# Substitutions in a minibinder designed against glutathione peroxidase

Target, glutathione peroxidase: MTEPETTPPVETVAAGDVPPDHLAINPRSPHFDAEKLRRGIGIRFKGVVRNNVEEYCISEGWVRVQAGRTTDRKGNPLTLKLTGPVEAWYEDLGENPPVAKI

Starting binder, 79 residues: SRKEWRRNLVRAAREFAEDPKEESPETLKKYEEVIEVLLSVLGGDEEIRRLLERLKRVKPNSREAREIFKRIEEILEAQ

Here is the predicted structure of the unmutated complex.
């Protein structure tokens, strides 16, 4: 007899030394956190490590990326919000760090 | 990911420094925090460390600050 596949709350997965649920590299963002950022943050989205991630939220399942050199009509960098599974880890823990994920 | 993360951080820092909005005490304190993040992530490279220490001593959107960011980005590109 097998138990239902109901997933446990995300807090149990985040028990290790892992990045916060929501983090941004834009210093003007309320989610900027210098102490956490200075550890280095690896980010995986939909199973693939992403370049140009400016912000993520694991519980809501999205990342925000800069779309290369694309700008809006006022010259501001264009960003895209992409939805899907997000994983994050601290880079200062060497190989096989604990991973924050749902 | 470390290489990609490093480049993203430097670009975000440069864009923050080049934002013409204001040089309030709060903005300057945040800029100092940003430089400390860069020192922590990139300071293993002695040339980059020296550049970042100098960046602490120049005006944020000055010509000298922009040249420092450019040099750091060049070093990272070469790695």
């Amino acid at each position: 007899m097998t138990e239902p596949e109901t997933t446990p709350p995300v807090e149990t997965v985040a028990a290790g030394d892992v990045p916060p649920d929501h983090l941004a590299i834009n210093p003007r963002s309320p989610h900027f956190d210098a102490e956490k950022l200075r550890r280095g943050i690896g980010i995986r989205f939909k199973g693939v490590v992403r370049n140009n991630v400016e912000e993520y939220c694991i519980s809501e399942g999205w990342v925000r990326v800069q779309a290369g050199r694309t700008t809006d009509r006022k010259g501001n960098p264009l960003t895209l919000k992409l939805t899907g599974p997000v994983e994050a880890w601290y880079e200062d823990l060497g190989e096989n760090p604990p991973v924050a994920k749902i | 990911s470390r290489k990609e993360w490093r480049r993203n951080l430097v670009r975000a820092a440069r864009e923050f420094a080049e934002d013409p909005k204001e040089e309030s005490p709060e903005t300057l304190k945040k800029y100092e925090e940003v430089i400390e993040v860069l020192l922590s992530v990139l300071g293993g490279d002695e040339e980059i460390r020296r550049l970042l220490e100098r960046l602490k001593r120049v005006k944020p959107n000055s010509r000298e600050a922009r040249e420092i960011f450019k040099r750091i980005e060049e070093i990272l590109e070469a790695q």

The site comprised a largely nonpolar patch on the target (I25, P27, F32, A34 and L37) and several polar or charged residues, including R28, R38, N51, E54 and E91. On binder helix 1, W5, L9 and A12 lay against target I25, F16 covered target P27 and R28, and R11 and D19 formed salt bridges with target E54 and R28, respectively. On helix 2, K30 and V34 met target P27 and F32, while V37, S40 and V41 gathered around target R38. All structures and effects on binding were computed, and none was tested by experiment. Substitutions always refer to the binder.

(1) R14→Q/S40→G made predicted binding much stronger than that of the starting design. Position 14, on helix 1, had no stable target contact with either side chain. S40, on helix 2, had rested against target R38 and hydrogen-bonded to its backbone, whereas glycine only grazed it. Binder R11 also lost its salt bridge to target E54, and V37 its packing against target R38. These losses did not explain the gain. Both substitutions were carried forward.

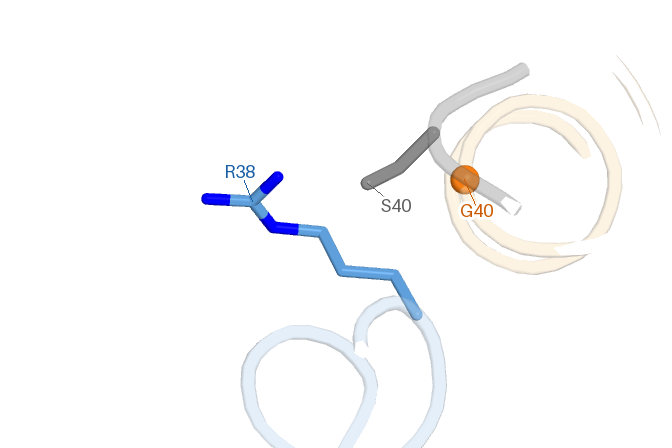
S40→G beside target R38, with the old side chain in gray, the new residue in orange and the target in blue. Only one of the repeated predictions is pictured each time, with dashes for its possible hydrogen bonds; only those that persist from model to model count as bonds in the text.

(2) S1→P/A12→Q left predicted binding essentially unchanged from the best design so far. Proline at the N terminus kept the hydrogen bond to target N51, which came from the binder backbone. On helix 1, glutamine retained alanine's contact with target I25, reached N26 and hydrogen-bonded to E54. Position 12 thus appeared to have room for a longer polar side chain, but the variant was not retained.

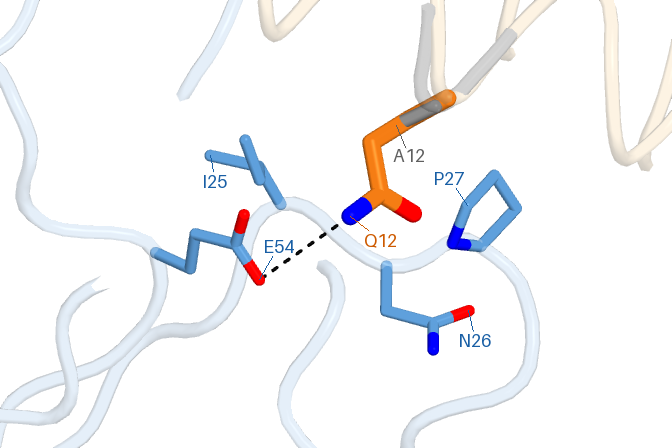
A12→Q with target I25, N26, P27 and E54.

(3) E15→L/G40→E was far inferior by the score and was discarded. E15, on helix 1, had lain against target G75 and hydrogen-bonded to the backbone of N76, and G40 had lightly touched target R38. The variant could not be placed reliably on the target, so its contacts were unknown and neither substitution could be singled out.

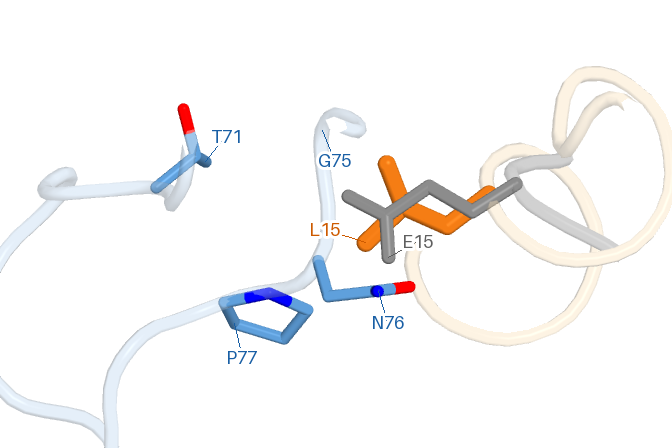
E15→L with target T71, G75, N76 and P77.

(4) E4→L/V34→L was predicted to impair binding severely. On helix 1, E4 had brushed target N51 and N52, and leucine brushed only N51. On helix 2, L34 kept valine's contact with target P27 and added F32, while binder D19 lost its packing against target R28. The longer side chain at 34 may have shifted how the helices sat, although its effect could not be separated from the loss of charge at 4. Neither substitution was kept.

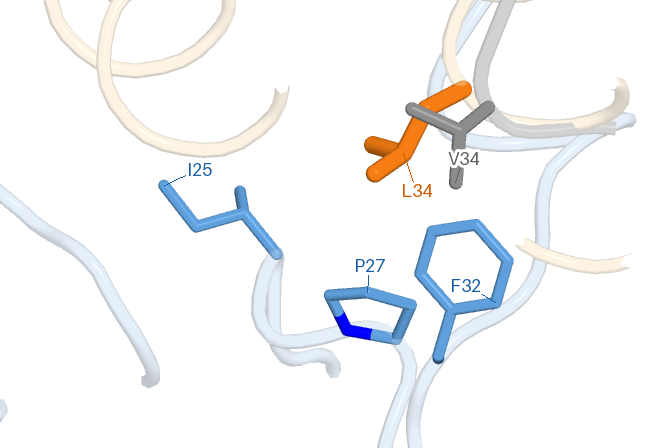
V34→L with target I25, P27 and F32.

(5) L9→M/E15→Q gave about the same predicted affinity. Methionine on helix 1 preserved leucine's nonpolar contact with target I25 and extended to L37. Q15 lost the hydrogen bond that glutamate had made to the backbone of target N76 and only skimmed G75 and N76. A small gain and a small loss may have cancelled, and the best design so far stood.

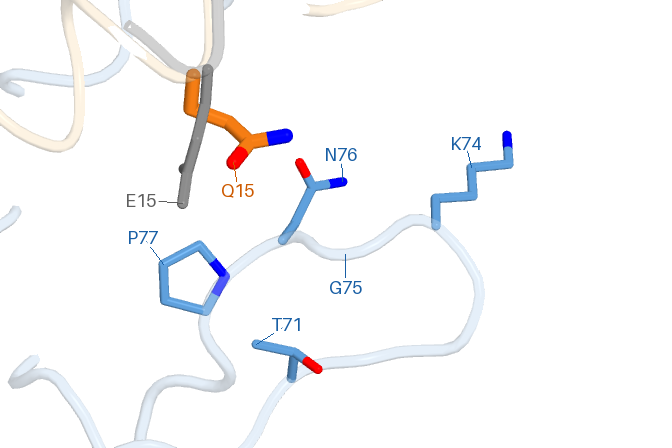
E15→Q near target K74, G75, N76 and P77.

(6) With L9→F/K30→M, predicted binding was much weaker, and the variant was dropped. Phenylalanine contacted target I25 and L37, as methionine had in variant 5. On helix 2, M30 stayed against target P27 but exchanged F32 for R28, against which binder D19 no longer packed. A rigid ring at 9 may have been harder to accommodate than a flexible chain, or the placement and charge of lysine at 30 may have mattered.

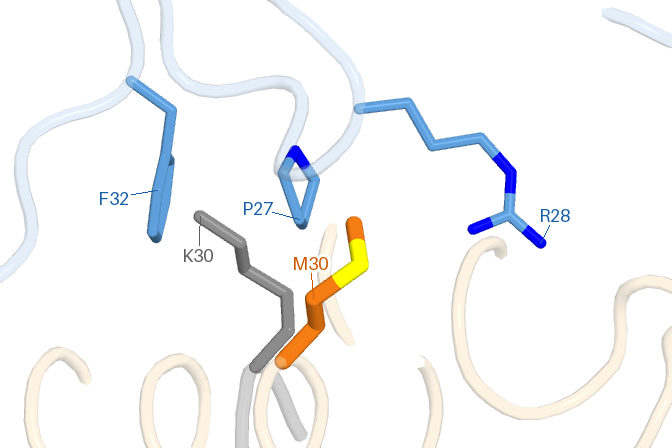
K30→M with target P27, R28 and F32.

(7) D19→Y/E36→D lowered predicted affinity and was not adopted. Tyrosine on helix 1 spread across target R28, K74 and G75 and hydrogen-bonded to the K74 backbone, but gave up aspartate's salt bridge to R28. Position 36, on helix 2, made only glancing contact with target R38 before and after. A small acid may suit this basic part of the target better than a neutral ring, though the change at 19 was not isolated.

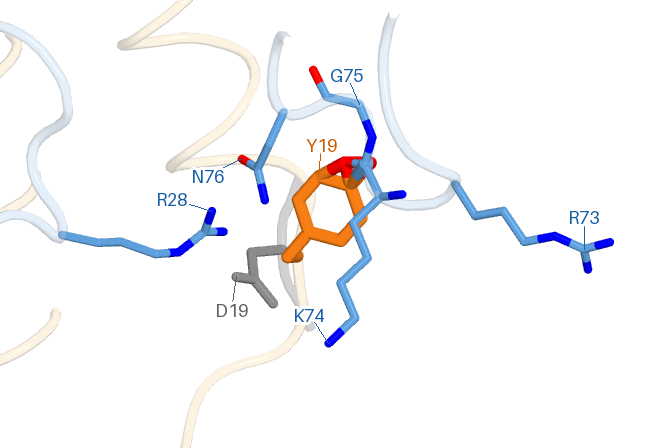
D19→Y with target R28, R73, K74, G75 and N76.

(8) W5→R/P20→V was predicted to improve binding. Tryptophan on helix 1 had rested against target G40 and N51, with a backbone hydrogen bond to the latter. Arginine remained against N51, hydrogen-bonded to it and to the backbone of target I41, and formed a salt bridge with target E91. Its positive charge and hydrogen-bond donors plausibly suited this polar spot. In the loop after helix 1, V20 made slight contact with target R28, where proline had made no stable contact, and binder D19 lost its packing and salt bridge with R28. The contributions were not separated, and both substitutions were carried forward.

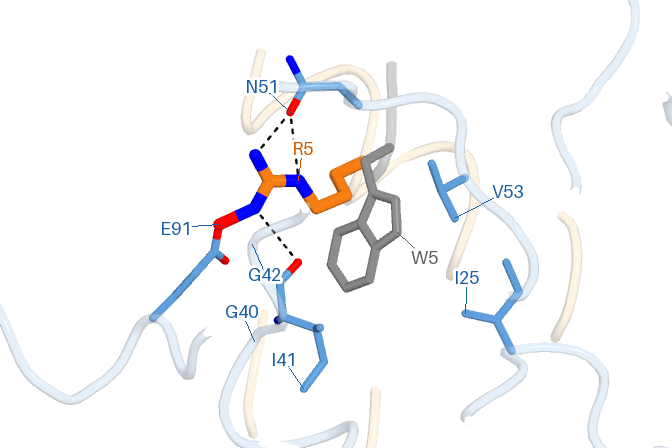
W5→R with target I25, G40, I41, N51 and E91.

(9) F16→M/E33→R was far inferior by the score to the new best design so far. F16, on helix 1, had covered target P27 and R28, and E33, on helix 2, had lain against target A34. No dependable model of the complex emerged, and the variant was rejected. Aromatic rings pack well against proline and arginine, so loss of the ring was one possible cause, and the charge reversal at 33 was another.

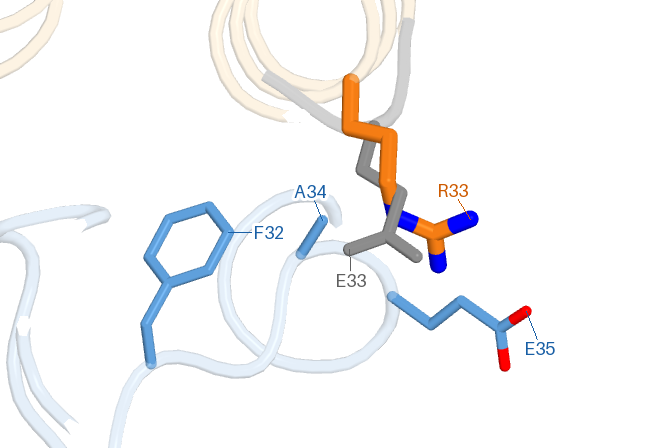
E33→R with target F32, A34 and E35.

(10) E15→D/K30→E greatly reduced predicted binding and was set aside. Position 15 remained marginal, grazing target Q66 as well as P77. E30 kept contact with target P27 and gained a salt bridge to R28, but left F32. Other helix 2 contacts changed too: binder E33 moved from target A34 to F32, and E36 lost its salt bridge to target R38 while V41 gained a backbone hydrogen bond there. The new ion pair may have come at the cost of how the helix was seated.

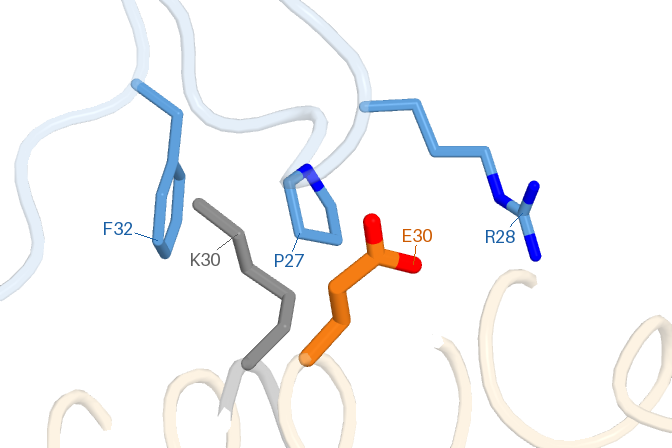
K30→E with target P27, R28 and F32.

(11) Q14→R/E15→V gave higher predicted affinity. The restored R14 still had no stable target contact. V15 settled against target G75 and N76, whereas glutamate had only brushed P77, suggesting that a compact nonpolar side chain fitted this loop. Nearby on helix 1, R11 regained its salt bridge to target E54 and lay against P77, and D19 regained its bridge to target R28. The gain could be credited only to the pair, and both substitutions were carried forward.

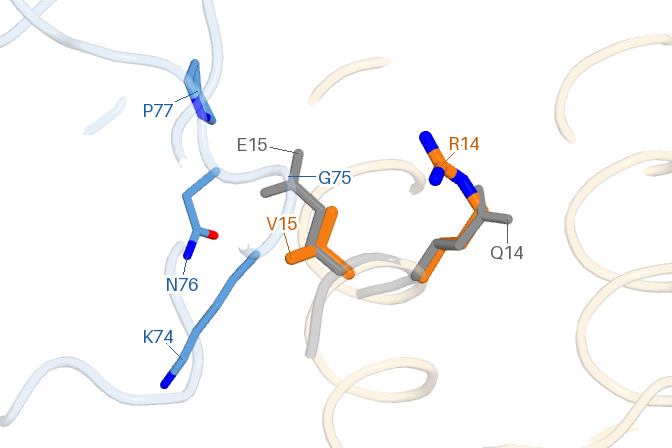
Q14→R/E15→V with target K74, G75, N76 and P77.

(12) Predicted binding was weaker with V15→S/V37→F. Serine replaced valine's packing against target G75 and N76 with a hydrogen bond to N76. On helix 2, F37 kept the contacts with target F32, A34 and L37 and added R38, but binder K30 lost its packing against target F32, E33 against A34, and D19 against K74. The ring may have crowded helix 2, or serine may have covered the target loop less well. Both valines were kept.

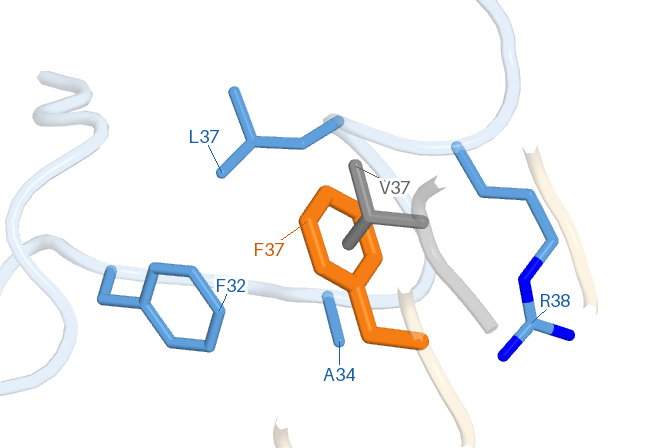
V37→F with target F32, A34, L37 and R38.

(13) R2→Q/E36→Q was about level by the score and was not retained. Position 2, on helix 1, only skimmed target N51 and E91 with either side chain. Neutral Q36 gave up glutamate's salt bridge to target R38 for a light contact. That bridge apparently contributed little, as is common for ion pairs exposed to water.

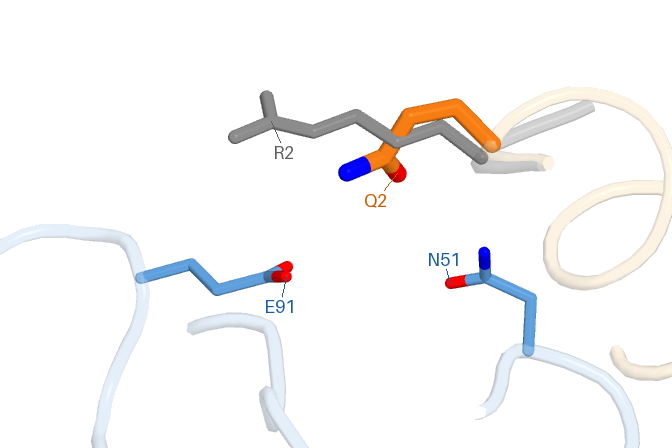
R2→Q with target N51 and E91.

(14) D19→E/K30→E gave much lower predicted affinity and was discarded. D19 had formed salt bridges with target R28 and K74, but glutamate, one methylene longer, made neither and lay against G75. As in variant 10, E30 paired with target R28 and left F32, while binder E33 lost target A34 and E36 its bridge to target R38. The recurrence implicated K30→E, although it was never tried alone.

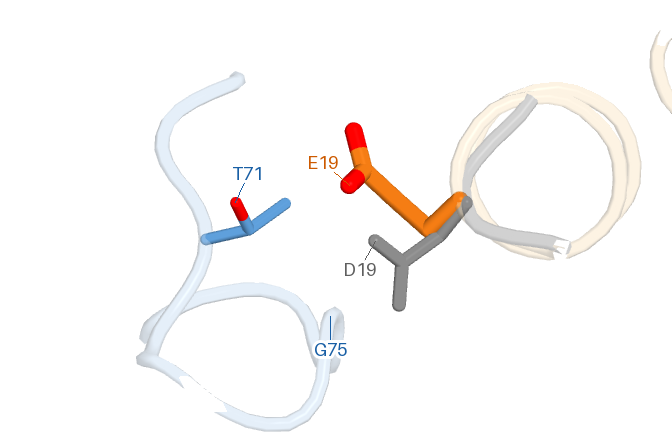
D19→E with target T71 and G75, the old binder superimposed on the new pose.

(15) S1→V/V20→A had no appreciable effect on predicted binding. Valine at the N terminus made fuller contact with target N51 than serine had, and alanine at loop position 20 grazed target R28 just as valine had. Both positions appeared peripheral, and the best design so far was kept.

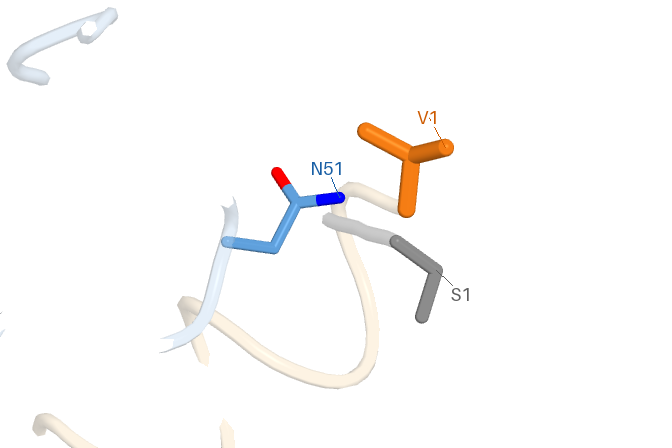
S1→V beside target N51.

(16) With S1→T/E4→N, predicted binding was about unchanged. Threonine, like serine, only brushed target N51. Asparagine at 4 made lighter contact with N51 than the longer glutamate, and binder V34 gained contact with target F32. A negative charge at position 4 therefore seemed dispensable. The variant was not carried forward.

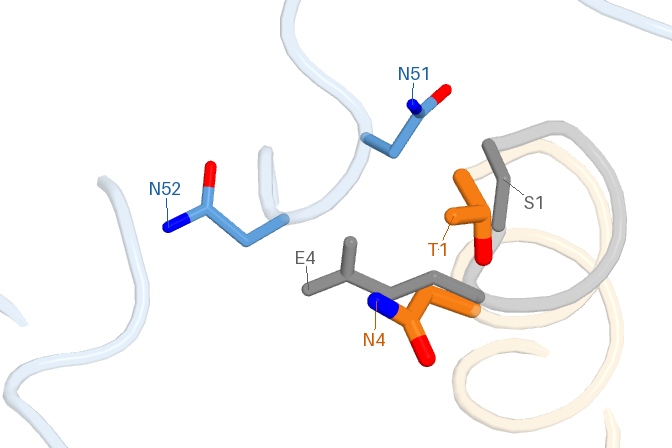
S1→T/E4→N with target N51 and N52.

(17) R11→Y/E33→V was predicted to impair binding greatly and was rejected. Tyrosine kept contact with target P77, lay against R69 and hydrogen-bonded to the R69 backbone, but could not replace arginine's salt bridge to E54. Binder V15 lost its packing against target G75, and D19 its packing and salt bridge with target K74, suggesting that the fit between helix 1 and that loop had been disturbed. On helix 2, V33 only grazed target F32 and A34, whereas glutamate had rested against A34, so either substitution could have contributed.

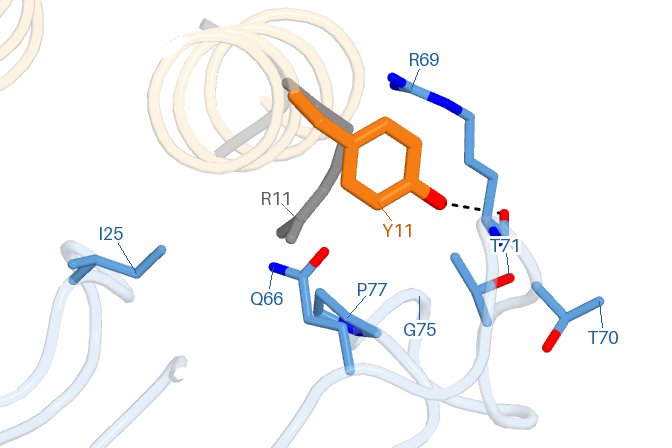
R11→Y with target Q66, R69, G75 and P77.

The best design overall was variant 11. It differed from the start by W5→R/E15→V/P20→V/S40→G and was far superior by the score, with a confidently modeled interface.

Final binder: SRKERRRNLVRAARVFAEDVKEESPETLKKYEEVIEVLLGVLGGDEEIRRLLERLKRVKPNSREAREIFKRIEEILEAQ

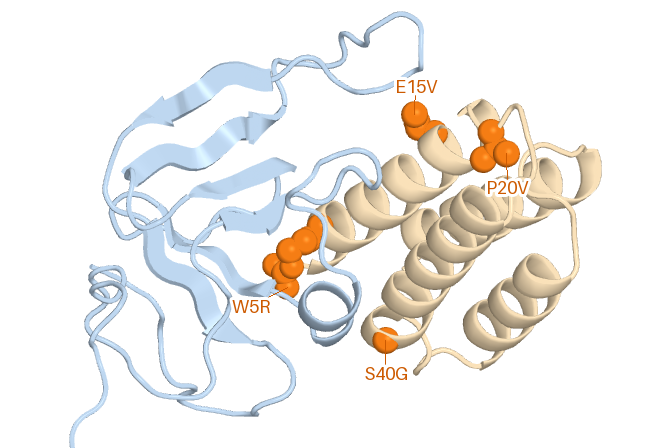
The final complex, with the target in pale blue, the binder in pale orange and the side chains that differ from the start as orange spheres.

Against this target, the predictions favored a nonpolar center flanked by matched charges. Binder L9 and A12 covered target I25, aromatic F16 covered P27 and R28, and the compact V34 and V37 together met P27, F32, A34 and L37. Lysine at 30 lay against target P27 and F32, E33 against A34, and valine at 15 against G75 and N76. The favored polar arrangement was arginine at 5 for target N51 and E91, asparagine at 8 (never varied) for N51 and Q66, arginine at 11 for E54, and aspartate at 19 for R28 and K74. Glycine at 40 accompanied a large but unexplained gain, while positions 1, 2, 12, 20 and 36 tolerated some change.

The predictions disfavored variants that replaced K30, put larger side chains at 34 or 37 or a ring at 9, or replaced R11, F16, D19 or E33, as well as the pairing of leucine at 15 with glutamate at 40. Because substitutions came in pairs, these single-position preferences remained inferences. Added contacts were a poor guide by themselves: several variants gained one locally, lost others nearby and were predicted to bind more weakly.